# Editing a minibinder against an Enterococcus DUF1093 protein

The target is a DUF1093 domain-containing protein from Enterococcus, and the binder is a 77-residue minibinder.

Target sequence: MKRLSGFLFIIALLLGGYYLWYHQNYSTQEYYTKITTNGERINVAIKNGKETYPHYRYHLNAYNQKNEKKEVEFNSVDSVPLKKNAYLVLHINKKKGVIGWEEVKASKVPSIIINTLNHEASQQ

Starting binder: QQKAYFQLDPDDEAFQIIFATILIIIIIIIDAEEEEDDDEDGEEEELEKELKELIKTIAIIIMIHMFIQFFKYRYYR

Predicted structure:
Amino acid sequence: MKRLSGFLFIIALLLGGYYLWYHQNYSTQEYYTKITTNGERINVAIKNGKETYPHYRYHLNAYNQKNEKKEVEFNSVDSVPLKKNAYLVLHINKKKGVIGWEEVKASKVPSIIINTLNHEASQQ
Amino acid sequence: QQKAYFQLDPDDEAFQIIFATILIIIIIIIDAEEEEDDDEDGEEEELEKELKELIKTIAIIIMIHMFIQFFKYRYYR
């Protein structure tokens, strides 16, 4: 009976521990943005810190489905600037910030958000 | 222009490696006990064997999920 309780405790630790860690570090909330700038070219260090290569860094406003604004920063991939006027959905973790993004069609962006994004784009 | 995710955080990568190592050690310990627990027959032994197999299965599932996470978060630098 005591060995049985020990095994159950191990199971609970494995499941609970992994779940809590994963949730804190990789759960995300979705925000939408529009690429309205050419991006700032920056040099990003490679793993060993001895070499760098260029990325394009973006500092933009993004909006969630409640139309709440968040200022975000993220980089392009493969040293290539993102397509201007493209819409992205950003996957934002509270602890890590933007941990991923993908391009979406305008039709996939909620109407209230796309109107807000396009209004901002038209202002200088 | 596909999904773009950056690699796992180096601190998170170390954590996942350590956790996977602990899971592997648990499996090895359980397998070693099964070789040595051959001298008693009983109903409690059957339940204990089932729980040991369940723990190994859960550890394997967690390791598979961790492995999938490495491939899901592609390195784009």

The site on the target has a helical part, running from R3 to Y26 and rich in aliphatic and aromatic side chains, and a strand region that includes K96 and V98 to E103. The binder has a short strand near its N-terminus, followed by a loop and two helices. Every structure and binding outcome described here is computed, not measured.

Each round edits the baseline, meaning the best design so far, and is judged against it.

## The binder's second helix

Round 1 makes E48M/I58V/Q69Y, which is predicted to impair binding. All three edits lie in the binder's second helix, where they remove a charge, shorten an aliphatic side chain and add an aromatic ring. Neither this variant nor the starting design can be placed reliably on the target, so contacts cannot explain the result. The starting design remains the baseline.

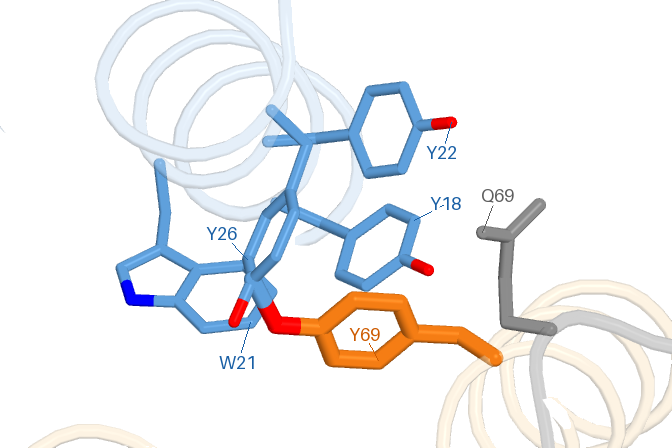
Binder edit Q69Y is shown near target Y18, W21, Y22 and Y26, with the old side chain in gray, the new one in orange and target residues in blue. Each close-up shows one of several predicted models, with close polar atoms joined by dashes; the text follows the consensus of the predictions, so the two can differ.

## The binder's strand and helices

Round 2 tries A4G, which is computed to be roughly neutral. With the methyl group gone from this strand position, the model shows a backbone hydrogen bond between binder G4 and target W101, where the starting design has no dependable placement. That pairing alone brings no clear advantage, and the edit is set aside.

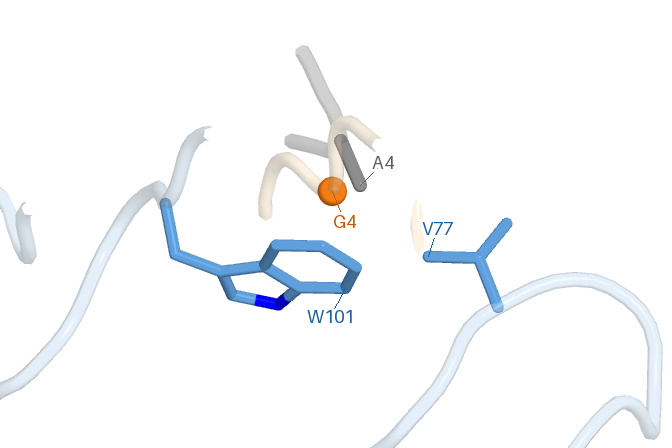
Binder edit A4G is shown with target V77 and W101.

Round 3 combines A4G/Q16L/K52F and is predicted to improve binding greatly. Binder G4 again pairs with the backbone of target W101. In the first helix, L16 rests against target W21, and in the second, F52 meets target L4 and F7.

Replacing polar glutamine and charged lysine with nonpolar side chains plausibly suits these oily target residues. Since A4G alone changes little, the gain appears to need at least one of the helix edits, although their shares cannot be separated. All three edits enter the baseline.

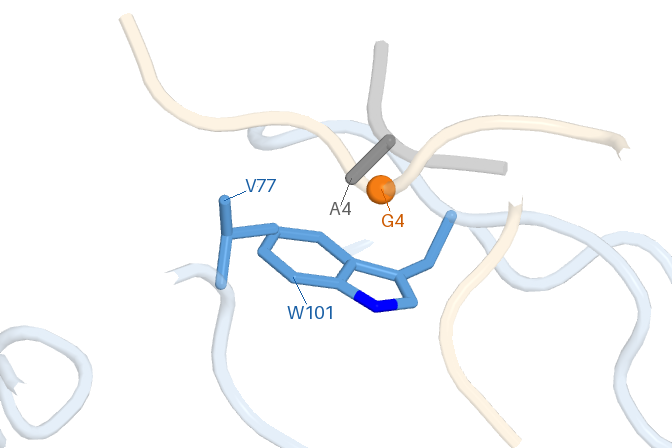
Binder edit A4G, as part of the triple variant, appears beside target V77 and W101.

## Around target L15 and Y18

In round 4, I62E is expected to reduce affinity sharply. In the baseline, I62 of the binder's second helix sits against target L15 and Y18, but with glutamate there the binder has no reliable placement. A likely reason is the cost of burying a carboxylate against a largely nonpolar patch. The baseline keeps I62.

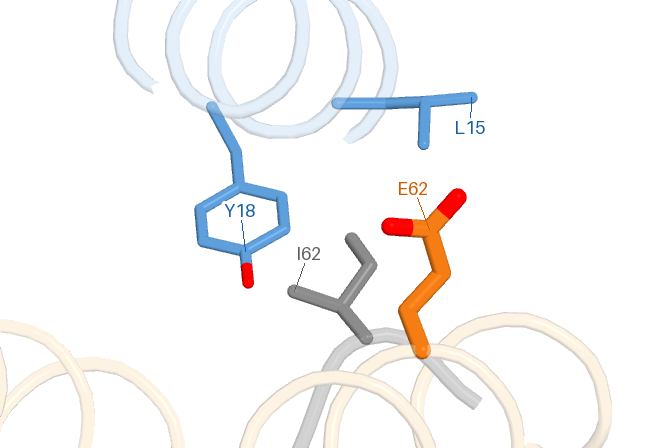
Binder edit I62E is shown with target L15 and Y18, with the variant superimposed on the earlier design's pose.

Round 5 introduces I62Y/M66Y, computed to be strongly unfavorable. Binder I62 and M66 lie a helical turn apart and both touch target Y18, with I62 also reaching target L15. After the edits, the model cannot settle on a binding mode. Two rigid rings with polar tips may fit poorly where aliphatic and flexible side chains sit, though either edit could be responsible. Neither is kept.

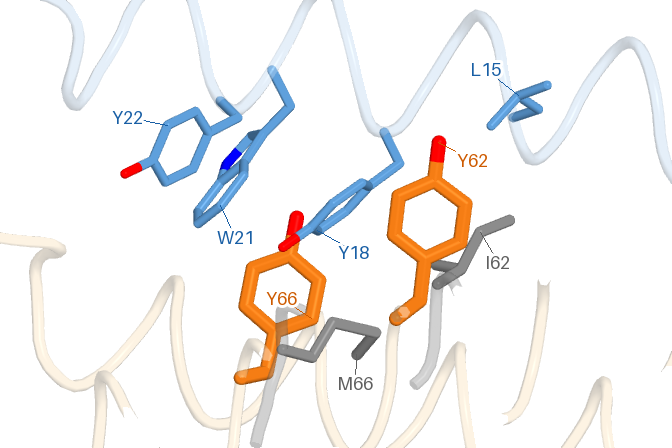
Binder edits I62Y/M66Y are overlaid on the earlier design's pose, near target L15, Y18, W21 and Y22.

## Along the target strand

Round 6 tests K3I/G4R/Y5F, which is predicted to impair binding severely. In the baseline strand, K3 grazes target V77, W101 and E102, Y5 grazes target V77 and I99, and G4 supplies the backbone bond to target W101. The variant has no trustworthy pose. A long arginine in place of glycine could obstruct the strand pairing, but G4R is not tested alone. The baseline stands.

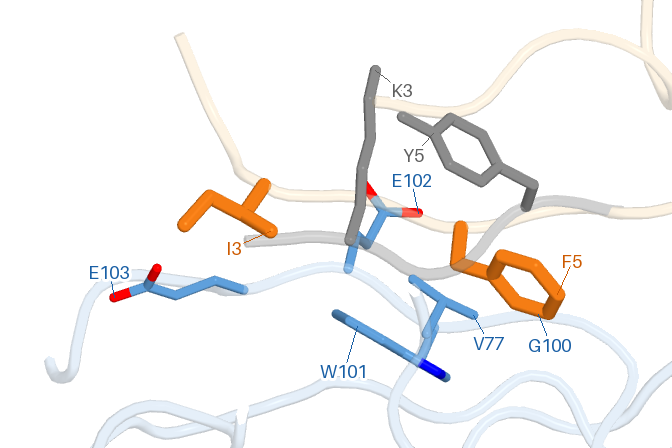
Binder edits K3I/Y5F are shown with target V77 and G100 to E103.

With K3D/Y5N/I22E, round 7 is expected to reduce affinity by a wide margin. The original residues make only light contact: binder K3 and Y5 along the target strand, and I22 of the first helix with target L14. Even so, the variant loses a well-defined placement. Putting negative charge near target E102 and beside nonpolar L14 could be costly, so light contact need not mean that any side chain will do. The edits are discarded.

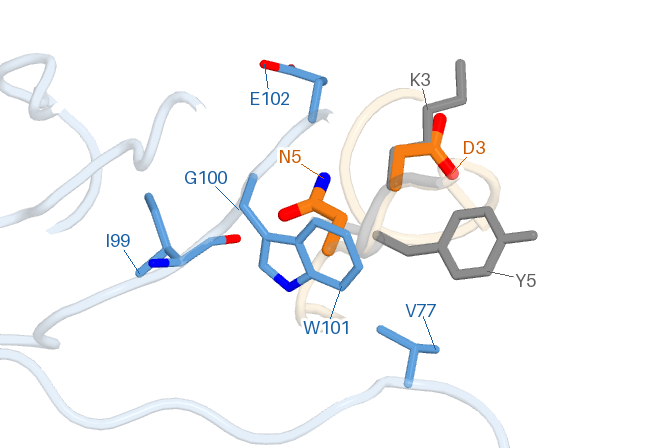
Binder edits K3D/Y5N appear alongside target V77 and I99 to E102.

Round 8 makes F6M/I26L and is predicted to improve binding. In the loop after the binder's strand, F6 lies against target H91, I99 and G100. Its replacement, M6, keeps the I99 contact and adds a backbone hydrogen bond to that residue. Neighboring binder Y5 now covers target H91 and G100 and hydrogen-bonds to target E102. In the first helix, L26 touches target I10 as well as F7, which I26 already reaches.

Flexible methionine may let the strand pairing extend, while leucine may fit the target helix better. The two are not tested separately, and both are carried forward.

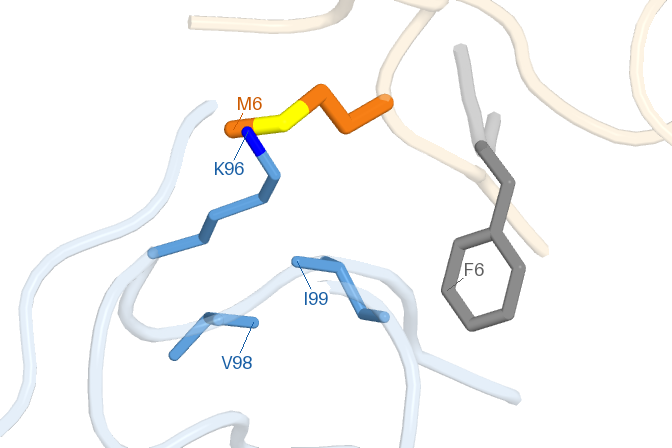
Binder edit F6M is shown with target K96, V98 and I99, with the old binder superimposed on the new pose.

## Target Y22, Y26 and the strand region

Round 9 is the single edit Q69V, computed to be favorable. Binder Q69, in the second helix, both touches and hydrogen-bonds to target Y22, whereas V69 keeps only the packing. A compact nonpolar side chain may suit the aromatic ring better than an amide that must shed water to make its bond. Giving up a hydrogen bond can evidently be worthwhile, and V69 joins the baseline.

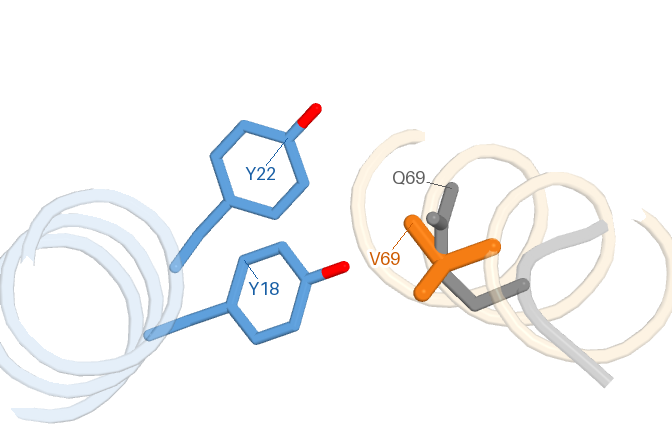
Binder edit Q69V is shown next to target Y18 and Y22.

In round 10, Q2L/D12A/Y73V is predicted to impair binding greatly. Near the binder's N-terminus, Q2 lies against target L82 and W101 and hydrogen-bonds to target E103 and the backbone of K83. Binder D12, in the first helix, touches target W21, hydrogen-bonds to Y26 and forms a salt bridge with K96. Binder Y73, in the second helix, contacts target Y26 and I99.

The variant cannot be positioned with confidence. Leucine and alanine cannot make those side-chain polar bonds, and valine lacks tyrosine's reach, so any of the three might contribute. None is adopted.

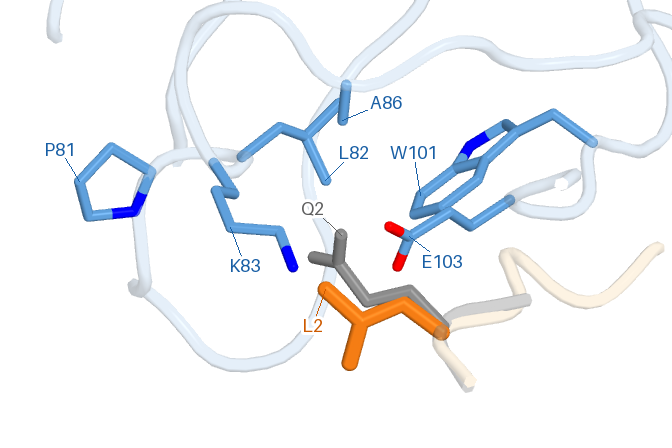
Binder edit Q2L is shown among target P81, L82, K83, A86, W101 and E103.

## The target helix and the strand beside E102

Round 11 tries I58F/I62N, which is expected to reduce affinity. In the second helix, I58 rests on target I11, but F58 only brushes target L15. Binder N62 still meets target L15 and Y18, now with a polar amide.

Packing also shifts elsewhere. Binder L26 and I30 gain target I11 and binder F52 gains target L8, while binder I22 and L23 lose target L14 and binder L26 loses target I10. This suggests that the helices settle into a less suitable fit, and the baseline keeps both isoleucines.

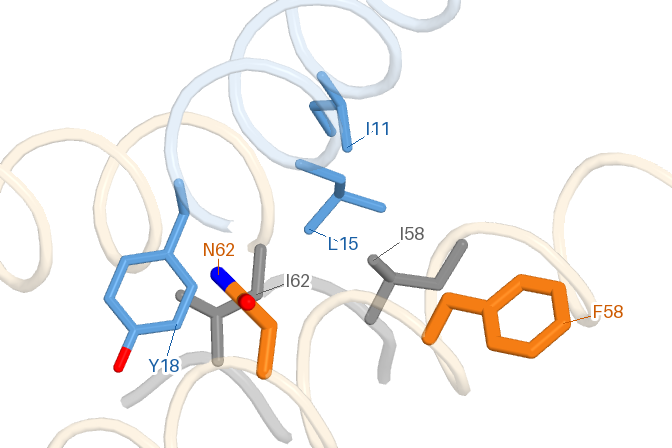
Binder edits I58F/I62N are shown with target I11, L15 and Y18.

Round 12 applies K3R/Y5K/I29M and is predicted to leave binding about the same. In the strand, R3 touches target E102 as K3 does, and in the first helix, M29 preserves the contact with target F7. Binder K5 merely skims target I99 and G100, giving up tyrosine's packing and its hydrogen bond to target E102. Binder L8 also loses target Y26, and binder Y73 loses target I99, while binder L26 gains target I11. The contacts do not make clear why these losses cost so little. The baseline is unchanged.

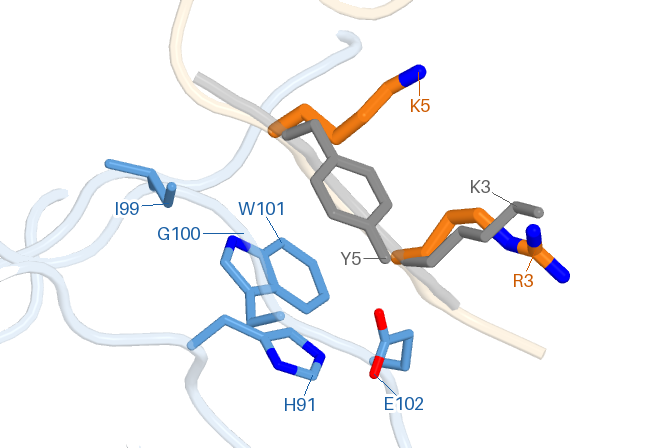
Binder edits K3R/Y5K appear with target H91 and I99 to E102.

H65F, in round 13, is computed to be unfavorable. Binder H65, in the second helix, nestles against target Y18 and Y22 and hydrogen-bonds to Y18. Phenylalanine cannot form that bond and makes only glancing contact with Y18, and a new contact between binder Q1 and target E103 does not make up the difference. The smaller, polar ring seems to suit these tyrosines better than a more hydrophobic one, so H65 stays.

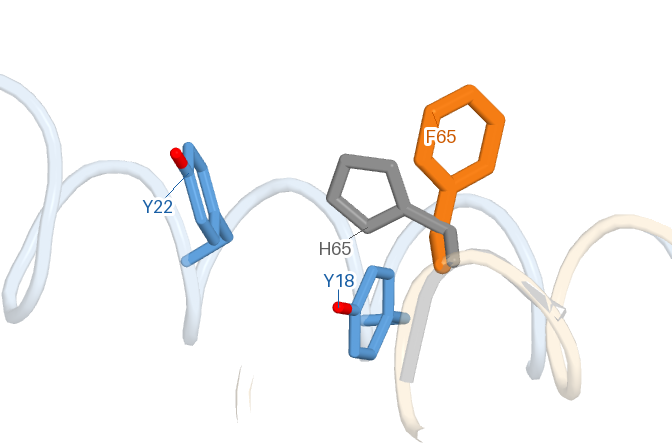
Binder edit H65F is shown beside target Y18 and Y22.

Round 14 shortens three side chains in the first helix with L26V/I30V/E33D, and affinity is expected to change little. Binder V26 loses target F7 and only grazes I10 and L14. However, V30 still meets target F7, and D33 retains glutamate's contacts with target R3 and F7, including the salt bridge to R3. Binder Q1 also gains target E103. The preserved interactions may explain the tolerance, but the edits are not carried forward.

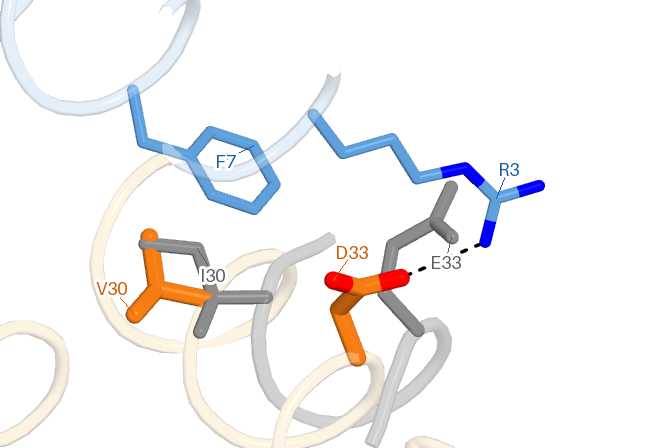
Binder edits I30V/E33D are shown with target R3 and F7.

## The binder's ends, loop and first helix

Round 15 makes R77Q, which is computed to be essentially neutral. The binder's C-terminal arginine has no persistent partner on the target, and glutamine only just reaches target V77. This charge seems to matter little, and the baseline stays as it is.

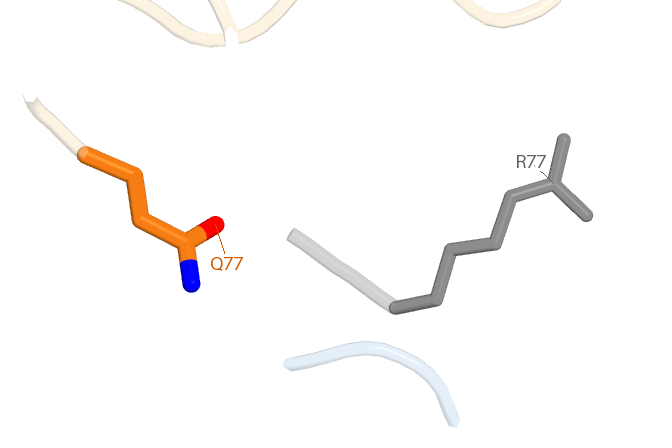
Binder edit R77Q is shown with no target residue near enough to draw.

In round 16, D9P/I29L/R77Q is expected to enhance affinity. In the loop, D9 gives up its salt bridge with target K96 for a proline that lightly touches target Y26 and K96. Binder L29 keeps the contact with target F7, and Q77 brushes target Y53. Elsewhere, binder L26 gains target I11 and binder I58 gains target L15, while binder Y5 loses its hydrogen bond to target E102 and binder L8 loses target Y26.

Proline may stiffen the loop, and leucine generally favors a helix more than isoleucine does. R77Q alone is neutral, which points toward the other edits or the combination without singling one out. All three pass into the baseline.

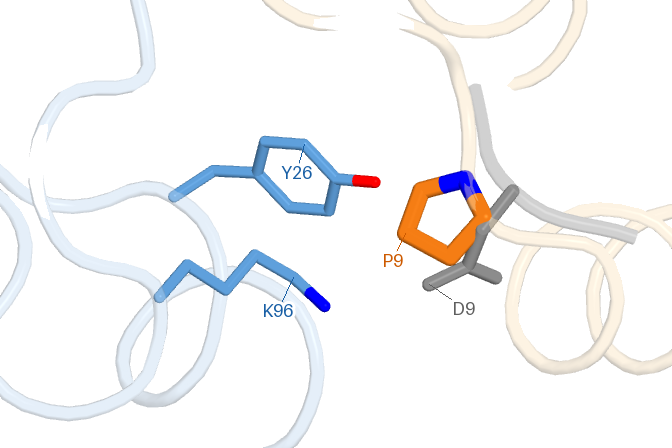
Binder edit D9P is shown near target Y26 and K96.

Round 17 tests M6E/F19M/M66Q and is predicted to impair binding severely. In the baseline, loop residue M6 contacts target Y26, K96 and I99 and pairs with the I99 backbone. From the two helices, F19 covers target L14 and Y18, and M66 also meets Y18. No dependable pose remains after the edits. Adding charge and polarity while removing an aromatic ring probably weakens several nonpolar contacts at once, despite the positive target K96 near position 6. The edits are dropped.

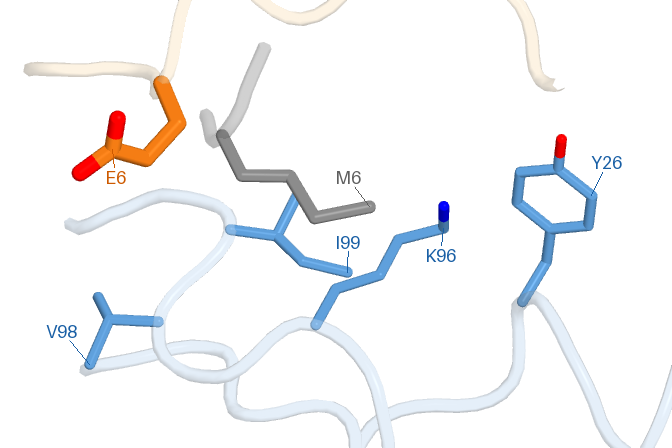
Binder edit M6E appears with target Y26, K96, V98 and I99.

Round 18 introduces K3R/F19H/L26K, computed to be highly unfavorable. Before the edits, binder K3 touches target E102, binder F19 lies on target L14 and Y18, and binder L26 sits among target F7, I10 and I11. Afterward, the binder's placement is uncertain. K3R is tolerated in the round 12 combination, so the likelier causes are the polar histidine and charged lysine facing the hydrophobic target helix. The baseline is retained.

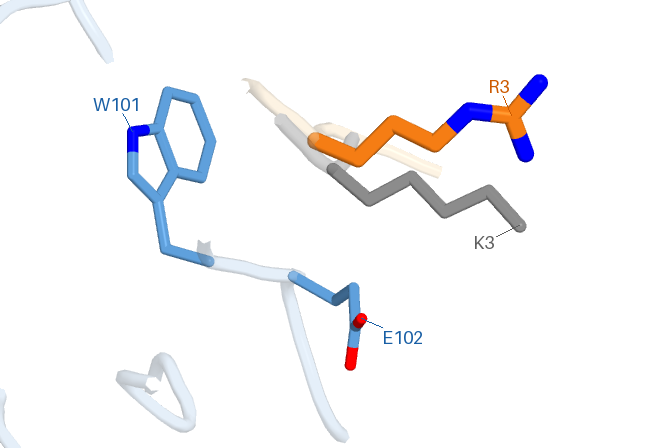
Binder edit K3R is shown with target W101 and E102.

## The whole interface

The best design overall is the one from round 16. It carries A4G/F6M/D9P/Q16L/I26L/I29L/K52F/Q69V/R77Q, has a confidently modelled interface and is predicted to bind far better than the starting design.

Final binder: QQKGYMQLPPDDEAFLIIFATILIILIILIDAEEEEDDDEDGEEEELEKELFELIKTIAIIIMIHMFIVFFKYRYYQ

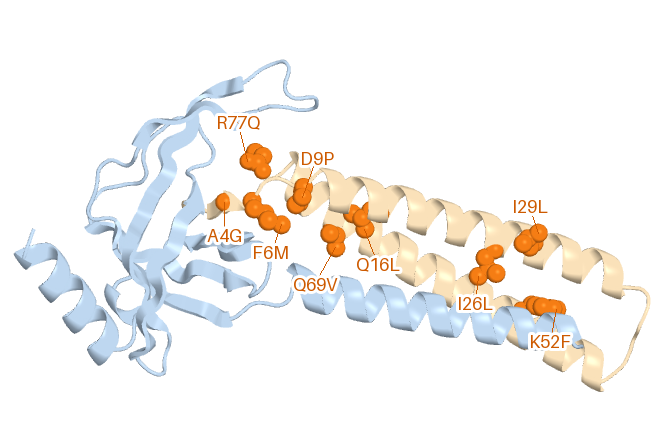
The final complex is shown with the target in pale blue, the binder in pale orange and the side chains that differ from the start as orange spheres.

The predictions favor a continuous nonpolar face along the target helix. Binder L26, L29, I30, F52 and I55 gather around target F7, while binder F19, I22, L23, I58, I62 and M66 cover the stretch from target I11 to Y18. Binder F15 and L16 meet target W21, a compact V69 suits target Y22, and Y73 reaches target Y26. Along the target strand, the favored design uses glycine at 4 and methionine at 6, whose backbones pair with target W101 and I99.

Polar side chains are favored where they have specific partners. The clearest case is binder H65 with target Y18. Binder Q2 with the region around target E103, binder D12 with target Y26 and K96, and an acidic residue at 33 with target R3 fit the same pattern, though these are edited only in combinations.

The predictions argue against charge at binder position 62 and phenylalanine at 65. With less certainty, because the edits come in groups, they also disfavor polar or charged residues at 6, 19, 22, 26 and 66, tyrosines at 62 and 66 together, and a long side chain at 4. Conservative changes at 29, 30 and 33, and loss of the arginine at 77, are predicted to be tolerated.